Student: The target is a bacterial putative pre-16S rRNA nuclease.

Target sequence: MKVLSIDFGTKRVGLAISDPDQIFAFPYKVMERTTRDAMFSELLEIIENEKVGDIVIGLPLSLDGEDTLTTRQVRNFAASLERRVDLPIHLVDERLSSIAAEDELKEAGLWDRKRKKNLDSQAAKIILETWLARA

Starting binder: MTEEQRELAEQMRRDLEEIIKILKELGDGNDSIIRMIEEALKEPTHEGMYGIVQALYEKWRKAPPSKKPRYAAAIHLIIQAQGILLELQQ

This is the structural model for those sequences.
């Protein structure tokens, strides 16, 4: 079954999805935050249509946290989703995902400021890649 | 469109073109996937990119071990192109 990763943000919710063999992580969608009911309704449709079996949510544990959504808000989101689905939900430290992505790009010779900004907008894919590599 | 957006769009085009090159070198009857990529070069959409992803994944899954690395390279290129498209549409 596929794994769905969620980067829960203040304005937008980033989504990435795996293949059925859980080898590749694909950017899926960026959802605009409208209402909680609309957001959860769309997430539930994606989960059913894509045959998702596991959910991974990025947990913002940055030490200088002023520019990230608070840990509490992410945990509240995860709890709300847990009440709506009968699937395993895993919280993943986003700091580790950022570091891993930087190392991969440096190894490939692609790291710079512009690349870093692009990676931040794709956080859900990076979270998923990190999760899949550990499993 | 900003200079940064133009650079990203050009990178996306180069990534898509490299996928076509890989598929032609493989010689596995990938004409339908190549046509999907050519359509994405004219008008990139999320739906078109996801279709290419699914087709490349099926080829990778069925490929003999000697060809899997080349299909995986194509898959990593389409993943990069998908990310660029999402960024450009924000």
């Amino acid at each position: 079954m596929k794994v769905l990763s969620i980067d829960f943000g203040t304005k937008r919710v980033g989504l990435a999805i795996s293949d059925p063999d859980q080898i590749f992580a694909f950017p899926y969608k960026v959802m605009e935050r409208t209402t909680r009911d609309a957001m959860f309704s769309e997430l539930l449709e994606i989960i059913e249509n894509e045959k998702v079996g596991d959910i991974v949510i990025g947990l913002p544990l940055s030490l200088d946290g002023e520019d990230t959504l608070t840990t509490r808000q992410v945990r509240n989101f995860a709890a709300s989703l847990e009440r709506r689905v009968d699937l395993p939900i895993h919280l993943v430290d986003e700091r580790l995902s950022s570091i891993a992505a930087e190392d991969e790009l440096k190894e490939a010779g692609l790291w710079d400021r512009k690349r870093k900004k692009n990676l931040d907008s794709q956080a859900a894919k990076i979270i998923l890649e990190t999760w899949l590599a550990r499993a | 469109m900003t200079e940064e957006q133009r650079e990203l769009a050009e990178q996306m085009r180069r990534d898509l073109e490299e996928i076509i090159k890989i598929l032609k070198e493989l010689g596995d009857g990938n004409d339908s996937i190549i046509r999907m990529i050519e359509e994405a070069l004219k008008e990139p959409t999320h739906e078109g990119m996801y279709g290419i992803v699914q087709a490349l994944y099926e080829k990778w899954r069925k490929a003999p071990p000697s060809k899997k690395p080349r299909y995986a390279a194509a898959i990593h290129l389409i993943i990069q192109a998908q990310g660029i498209l999402l960024e450009l549409q924000q």

All structures and outcomes here are computed predictions, untested by experiment.

The first step is I84F, in binder helix 4, where isoleucine only grazes target Q122. Is it predicted to gain affinity?

Tutor: No, predicted affinity is about unchanged. Phenylalanine rests against target N118, apparently to little benefit. The starting binder remains the template, the best design so far, on which each change is made.

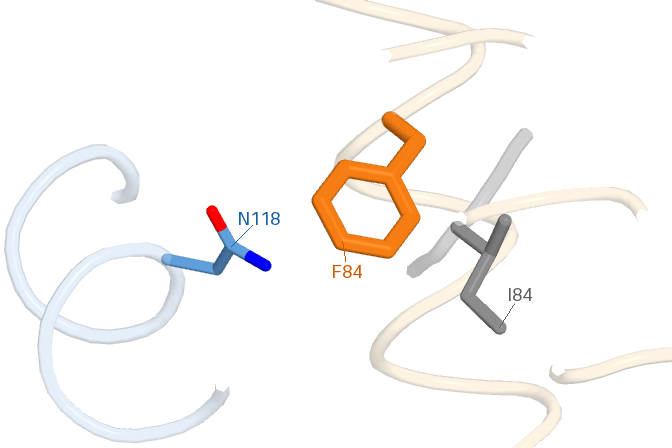
I84F beside target N118, with the old side chain gray, the new one orange and target residues blue. These views use one predicted model apiece and draw its polar contacts as dashes; the text follows the consensus of the predictions, so the two can differ.

Student: Binder I79, in helix 4, lies against target F26 and P27. How does I79V alter modelled binding?

Tutor: It erodes predicted binding, and the binder has no reliable placement. Valine is one carbon smaller and may leave this hydrophobic contact underfilled.

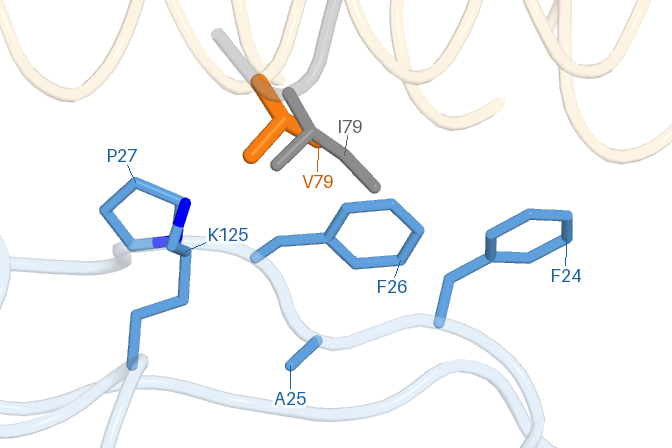
I79V with target F24, F26, P27 and K125.

Student: What would you expect from Q80E, in binder helix 4, where glutamine just brushes target R115?

Tutor: Expect stronger binding, probably, so Q80E enters the template. Glutamate makes no steady target contact, though binder Y57 gains a hydrogen bond to target D19. Attraction to the target's positively charged K114 and R115 may help.

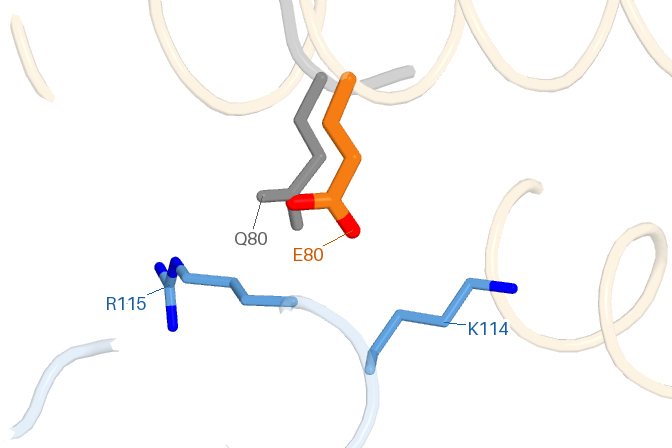
Q80E with target K114 and R115.

Student: Binder I75, in helix 4, meets target F24 and F26. Does I75Y raise computed affinity?

Tutor: No, computed affinity falls sharply, and no convincing complex forms. Tyrosine is probably too bulky or polar for the space beside those rings.

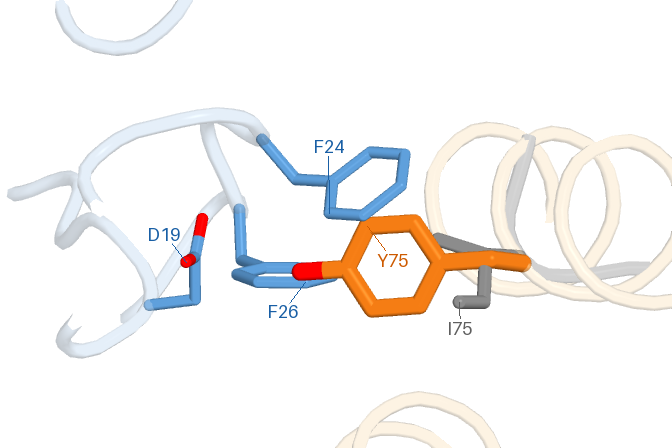
I75Y laid onto the template's pose, with target D19, F24 and F26.

Student: Further along binder helix 4, L86 rests on target P27 and K29. What does L86Y do?

Tutor: It greatly erodes predicted binding and leaves the docking uncertain. A rigid ring may not fit where leucine lies against proline and lysine.

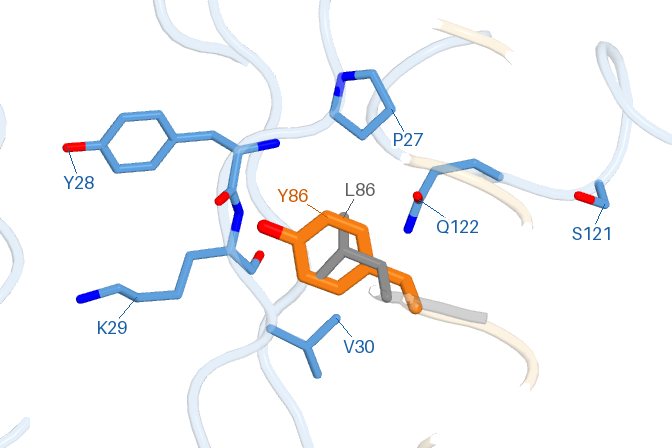
L86Y with target P27, Y28, K29 and Q122.

Student: Binder E87, next along, touches target L119 and hydrogen-bonds to target S121. What should I expect from E87V?

Tutor: Expect roughly unchanged binding, so the template stays. Valine holds no lasting contact, and the binder shifts, losing the hydrogen bond from its G83 backbone to target S121. New contacts may compensate: binder D15, E18 and H76 reach target R115, L110 and A101, respectively.

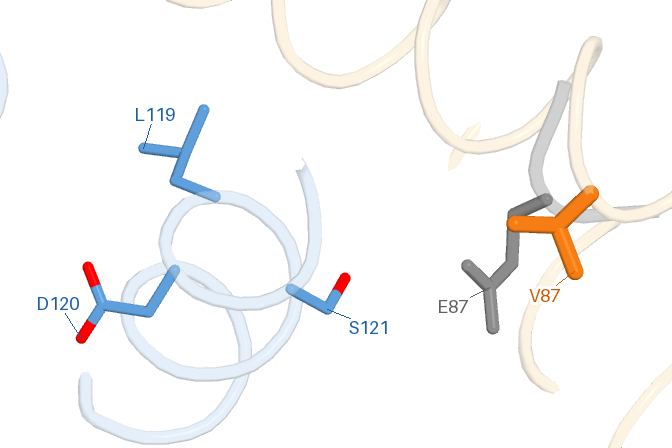
E87V with target L119, D120 and S121.

Student: Back at binder L86, against target P27 and K29, is L86T a predicted gain in affinity?

Tutor: No, it is a large predicted loss, with no dependable pose. Threonine is shorter, more polar and less suited to a helix, so it probably cannot reproduce leucine's fit.

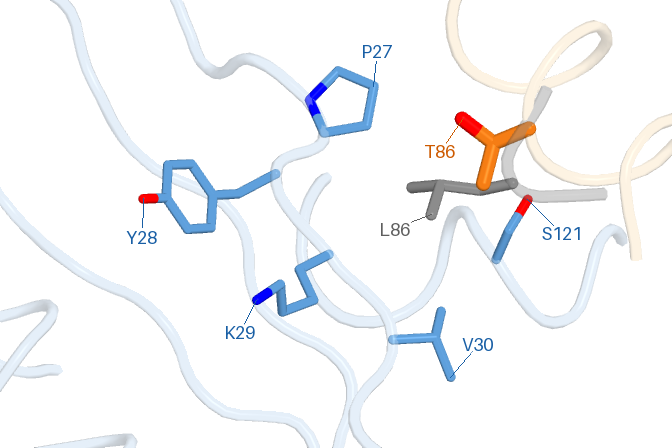
L86T with target P27, Y28, K29 and V30.

Student: In binder helix 3, R61 hardly reaches target D21. How does R61Y affect modelled binding?

Tutor: It severely weakens modelled binding, and the binder's position becomes unclear. So faint a contact doesn't explain that, though losing a positive charge near aspartate might contribute.

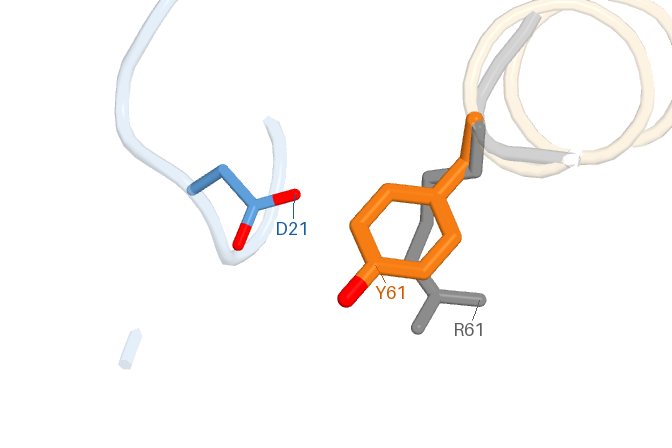
R61Y laid onto the template's pose, with target D21.

Student: What would you expect from L86A, at the binder leucine touching target P27 and K29?

Tutor: Expect much weaker binding, with no trustworthy docking. Alanine likely falls short of both residues. Together with tyrosine and threonine, it suggests that leucine's size and shape matter.

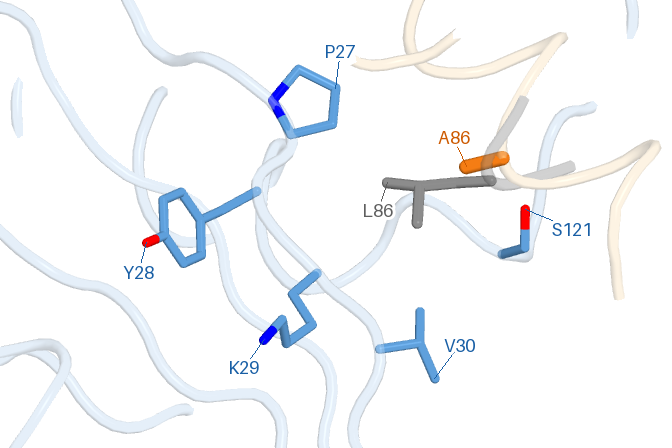
L86A with target P27, Y28, K29 and V30.

Student: Binder I75 sits against target F24 and F26. Does I75V improve predicted affinity?

Tutor: No, it reduces predicted affinity, and the pose is unresolved. Valine may leave a gap where tyrosine seems to crowd the rings.

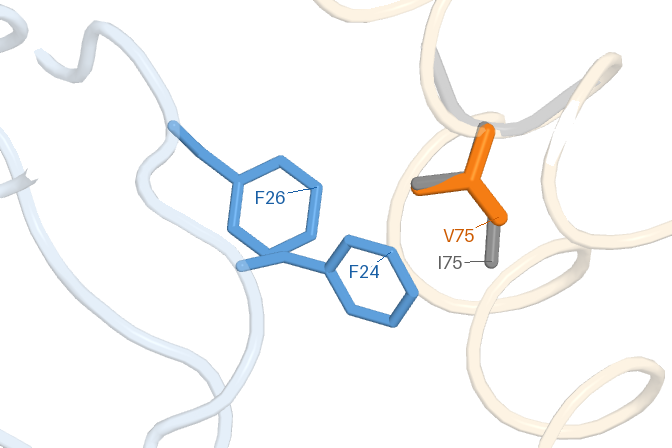
I75V laid onto the template's pose, with target F24 and F26.

Student: The backbone of binder G83, in helix 4, hydrogen-bonds to target S121. What does G83S do?

Tutor: It greatly boosts predicted binding and joins Q80E in the template. Serine lightly touches target P27, N118, L119, S121 and Q122. The binder shifts: its D15 forms a salt bridge with target R115, its E18 meets target L110 and its Y50 meets target I17, while its E87 leaves target L119. Serine may steady the helix better than flexible glycine while still fitting a tight space.

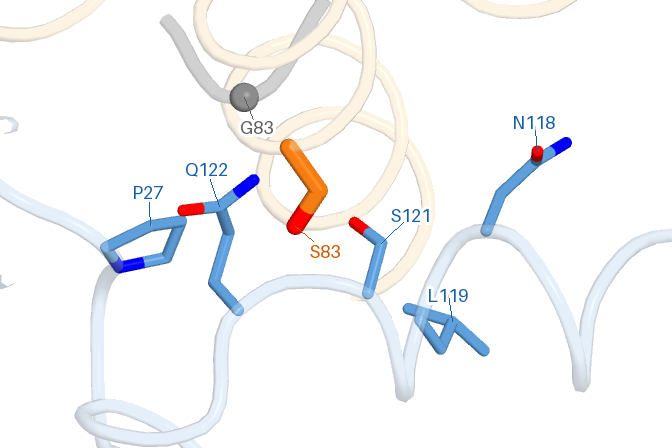
G83S with target P27, N118, L119, S121 and Q122.

Student: With that serine skimming those target residues, what should I expect from S83K?

Tutor: Expect far weaker binding, likely. No credible complex emerges. Lysine is probably too long for this space, and target K125 may repel its charge.

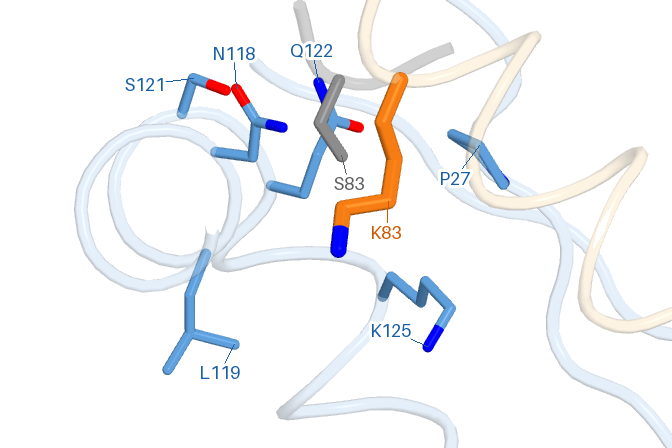
S83K with target P27, N118, L119, S121, Q122 and K125.

Student: Binder D15, in helix 1, now pairs with target R115. Does D15W raise computed affinity?

Tutor: No, computed affinity drops steeply. Tryptophan leans on target L110, but the salt bridge disappears and the binder moves. Its E18 leaves target L110, and its Y50 loses target K2 and I17. The charge pair may help hold the binder's orientation.

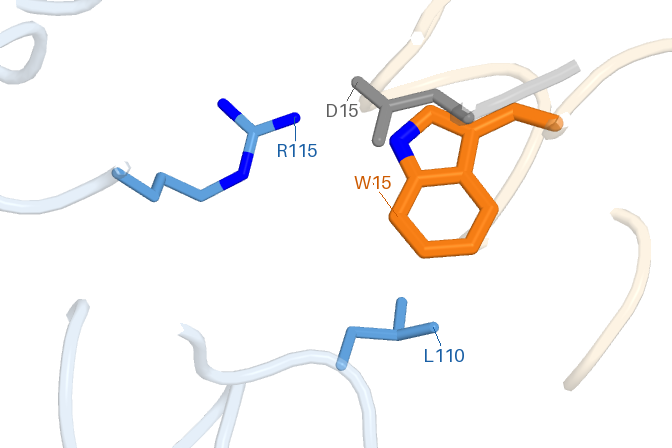
D15W with target L110 and R115.

Student: Binder H76, in helix 4, nestles among target F24, A101, E104 and L105, hydrogen-bonding to that glutamate. How does H76I alter things?

Tutor: It badly erodes predicted binding, leaving no reliable pose. Isoleucine cannot supply the hydrogen bond, and its branched shape probably fits less well than a flat ring.

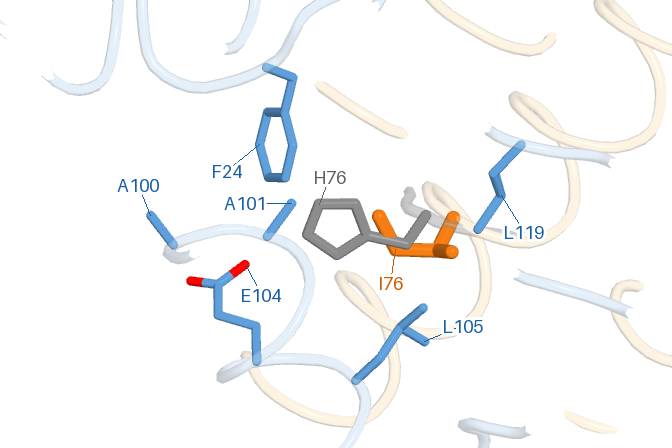
H76I with target F24, A101, E104 and L105.

Student: In this template, binder E80 touches target L119, salt-bridges to target R115 and hydrogen-bonds to target N118. What would you expect from E80Y?

Tutor: Expect much weaker binding. Tyrosine lies against target L105, R115 and L119 but makes neither polar link, and binder I79, Q82 and L86 also lose contacts. Bulk seems a poor substitute for the negative charge.

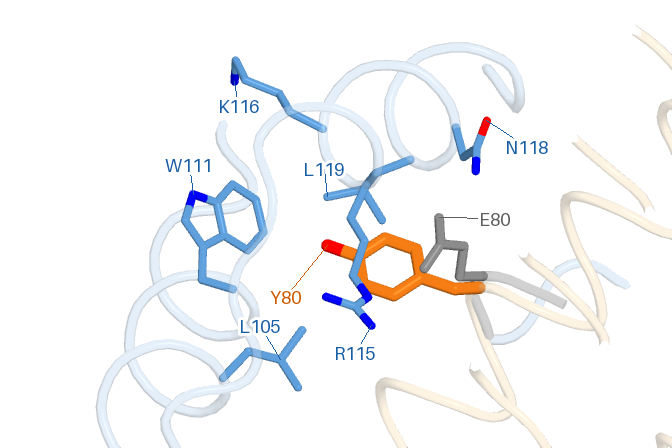
E80Y with target L105, R115, N118 and L119.

Student: Binder L77, in helix 4, contacts target L105. Is L77W predicted to gain affinity?

Tutor: No, it lowers predicted affinity. Tryptophan meets target R113 instead, and the pose shifts. Binder E80 gains a salt bridge to target K125, but binder E18 and Y50 lose contacts. The large ring may push the binder out of position.

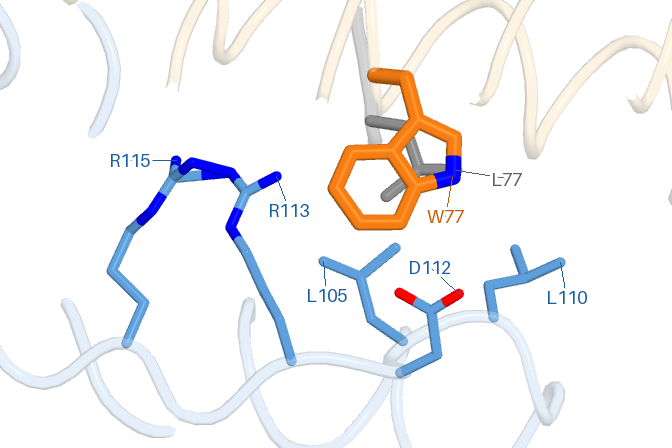
L77W with target L105, L110, R113 and R115.

Student: Binder L86 now touches target Q122 as well as P27 and K29. What does L86Q do?

Tutor: It strongly erodes modelled binding. Glutamine hydrogen-bonds to target Q122 but gives up leucine's packing, and binder E80 loses its hydrogen bond to target N118. Again, a well-fitted hydrophobic side chain appears to matter here.

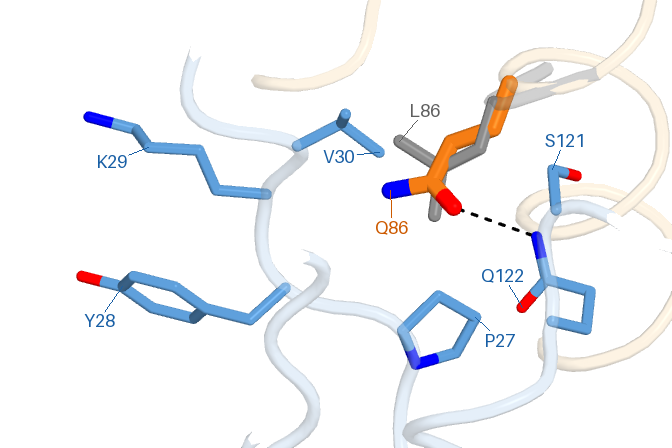
L86Q with target P27, K29 and Q122.

Student: Binder Y57, in helix 3, lies on target D19, P20 and F24 and hydrogen-bonds to target D19 and D21. What should I expect from Y57H?

Tutor: Expect far weaker binding, likely. Histidine keeps those contacts except the bond to target D21, perhaps because it is too short. Binder I79, E80 and Q82 also lose contacts, although binder Q90 gains a hydrogen bond to target R12.

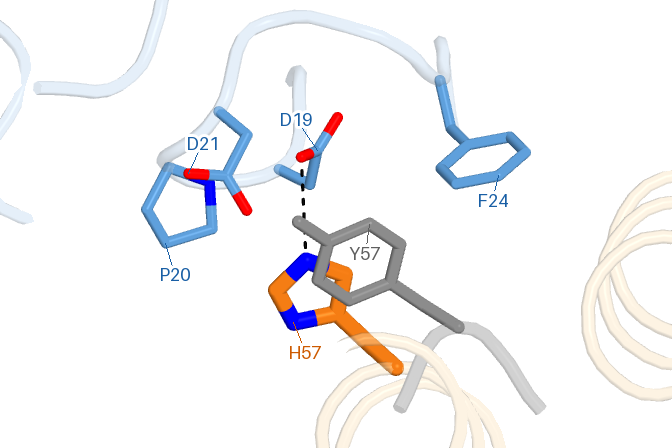
Y57H with target D19, P20, D21 and F24.

Student: Binder V53, also in helix 3, touches target F26. Does V53F increase predicted affinity?

Tutor: Yes, predicted affinity improves, and V53F enters the template. Phenylalanine reaches both target F24 and F26, probably filling out an aromatic cluster. Binder Y50 and Q82 now meet target F26, and that glutamine hydrogen-bonds to the backbone of target Y28. Meanwhile, binder I75 loses target F26, and binder I79 loses target L119 and K125.

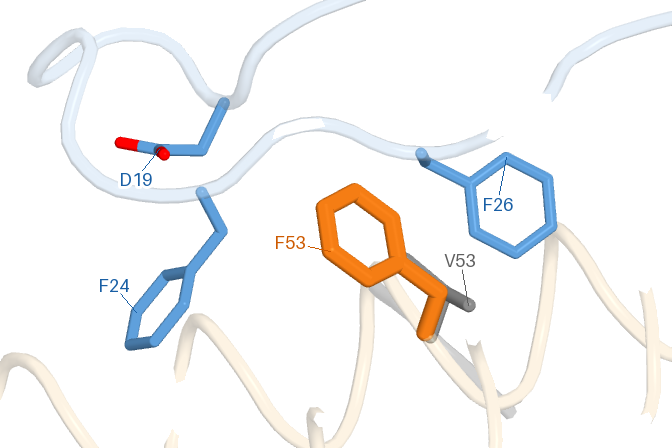
V53F with target D19, F24 and F26.

Student: Which design ranks highest overall?

Tutor: The one carrying Q80E, G83S and V53F, which is predicted to bind far better than the start and has a confidently modelled interface.

Final binder: MTEEQRELAEQMRRDLEEIIKILKELGDGNDSIIRMIEEALKEPTHEGMYGIFQALYEKWRKAPPSKKPRYAAAIHLIIEAQSILLELQQ

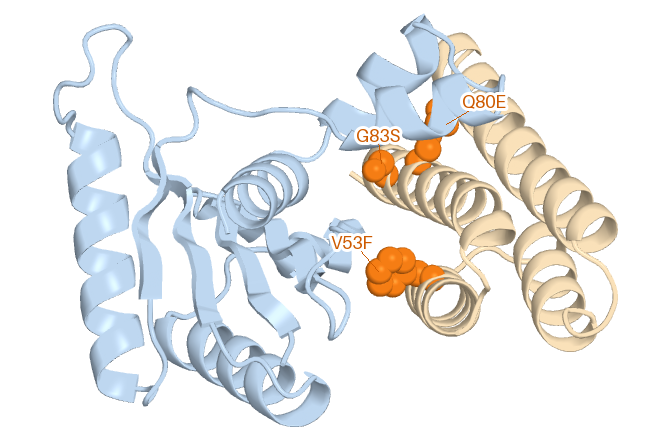
The final complex, with the target pale blue, the binder pale orange and the side chains from V53F, Q80E and G83S as orange spheres.

Student: What does this target want from a binder?

Tutor: The predictions favor close hydrophobic packing from helices 3 and 4 over target F24, F26 and P27. On the binder, that means phenylalanine at 53, isoleucines at 75 and 79 and leucine at 86, with another leucine at 77 against target L105.

Around that core, they favor matched polar groups: acidic binder residues at 15 and 80 for target R115, tyrosine at 57 for target D21, and histidine at 76 for target E104. At binder position 83, serine is preferred to both glycine and lysine.

They disfavor shortening binder I75, I79 or L86, making position 86 polar, and placing large rings at 15, 61, 75, 77, 80 or 86. Binder positions 84 and 87 look more tolerant, though that rests on a single change at each.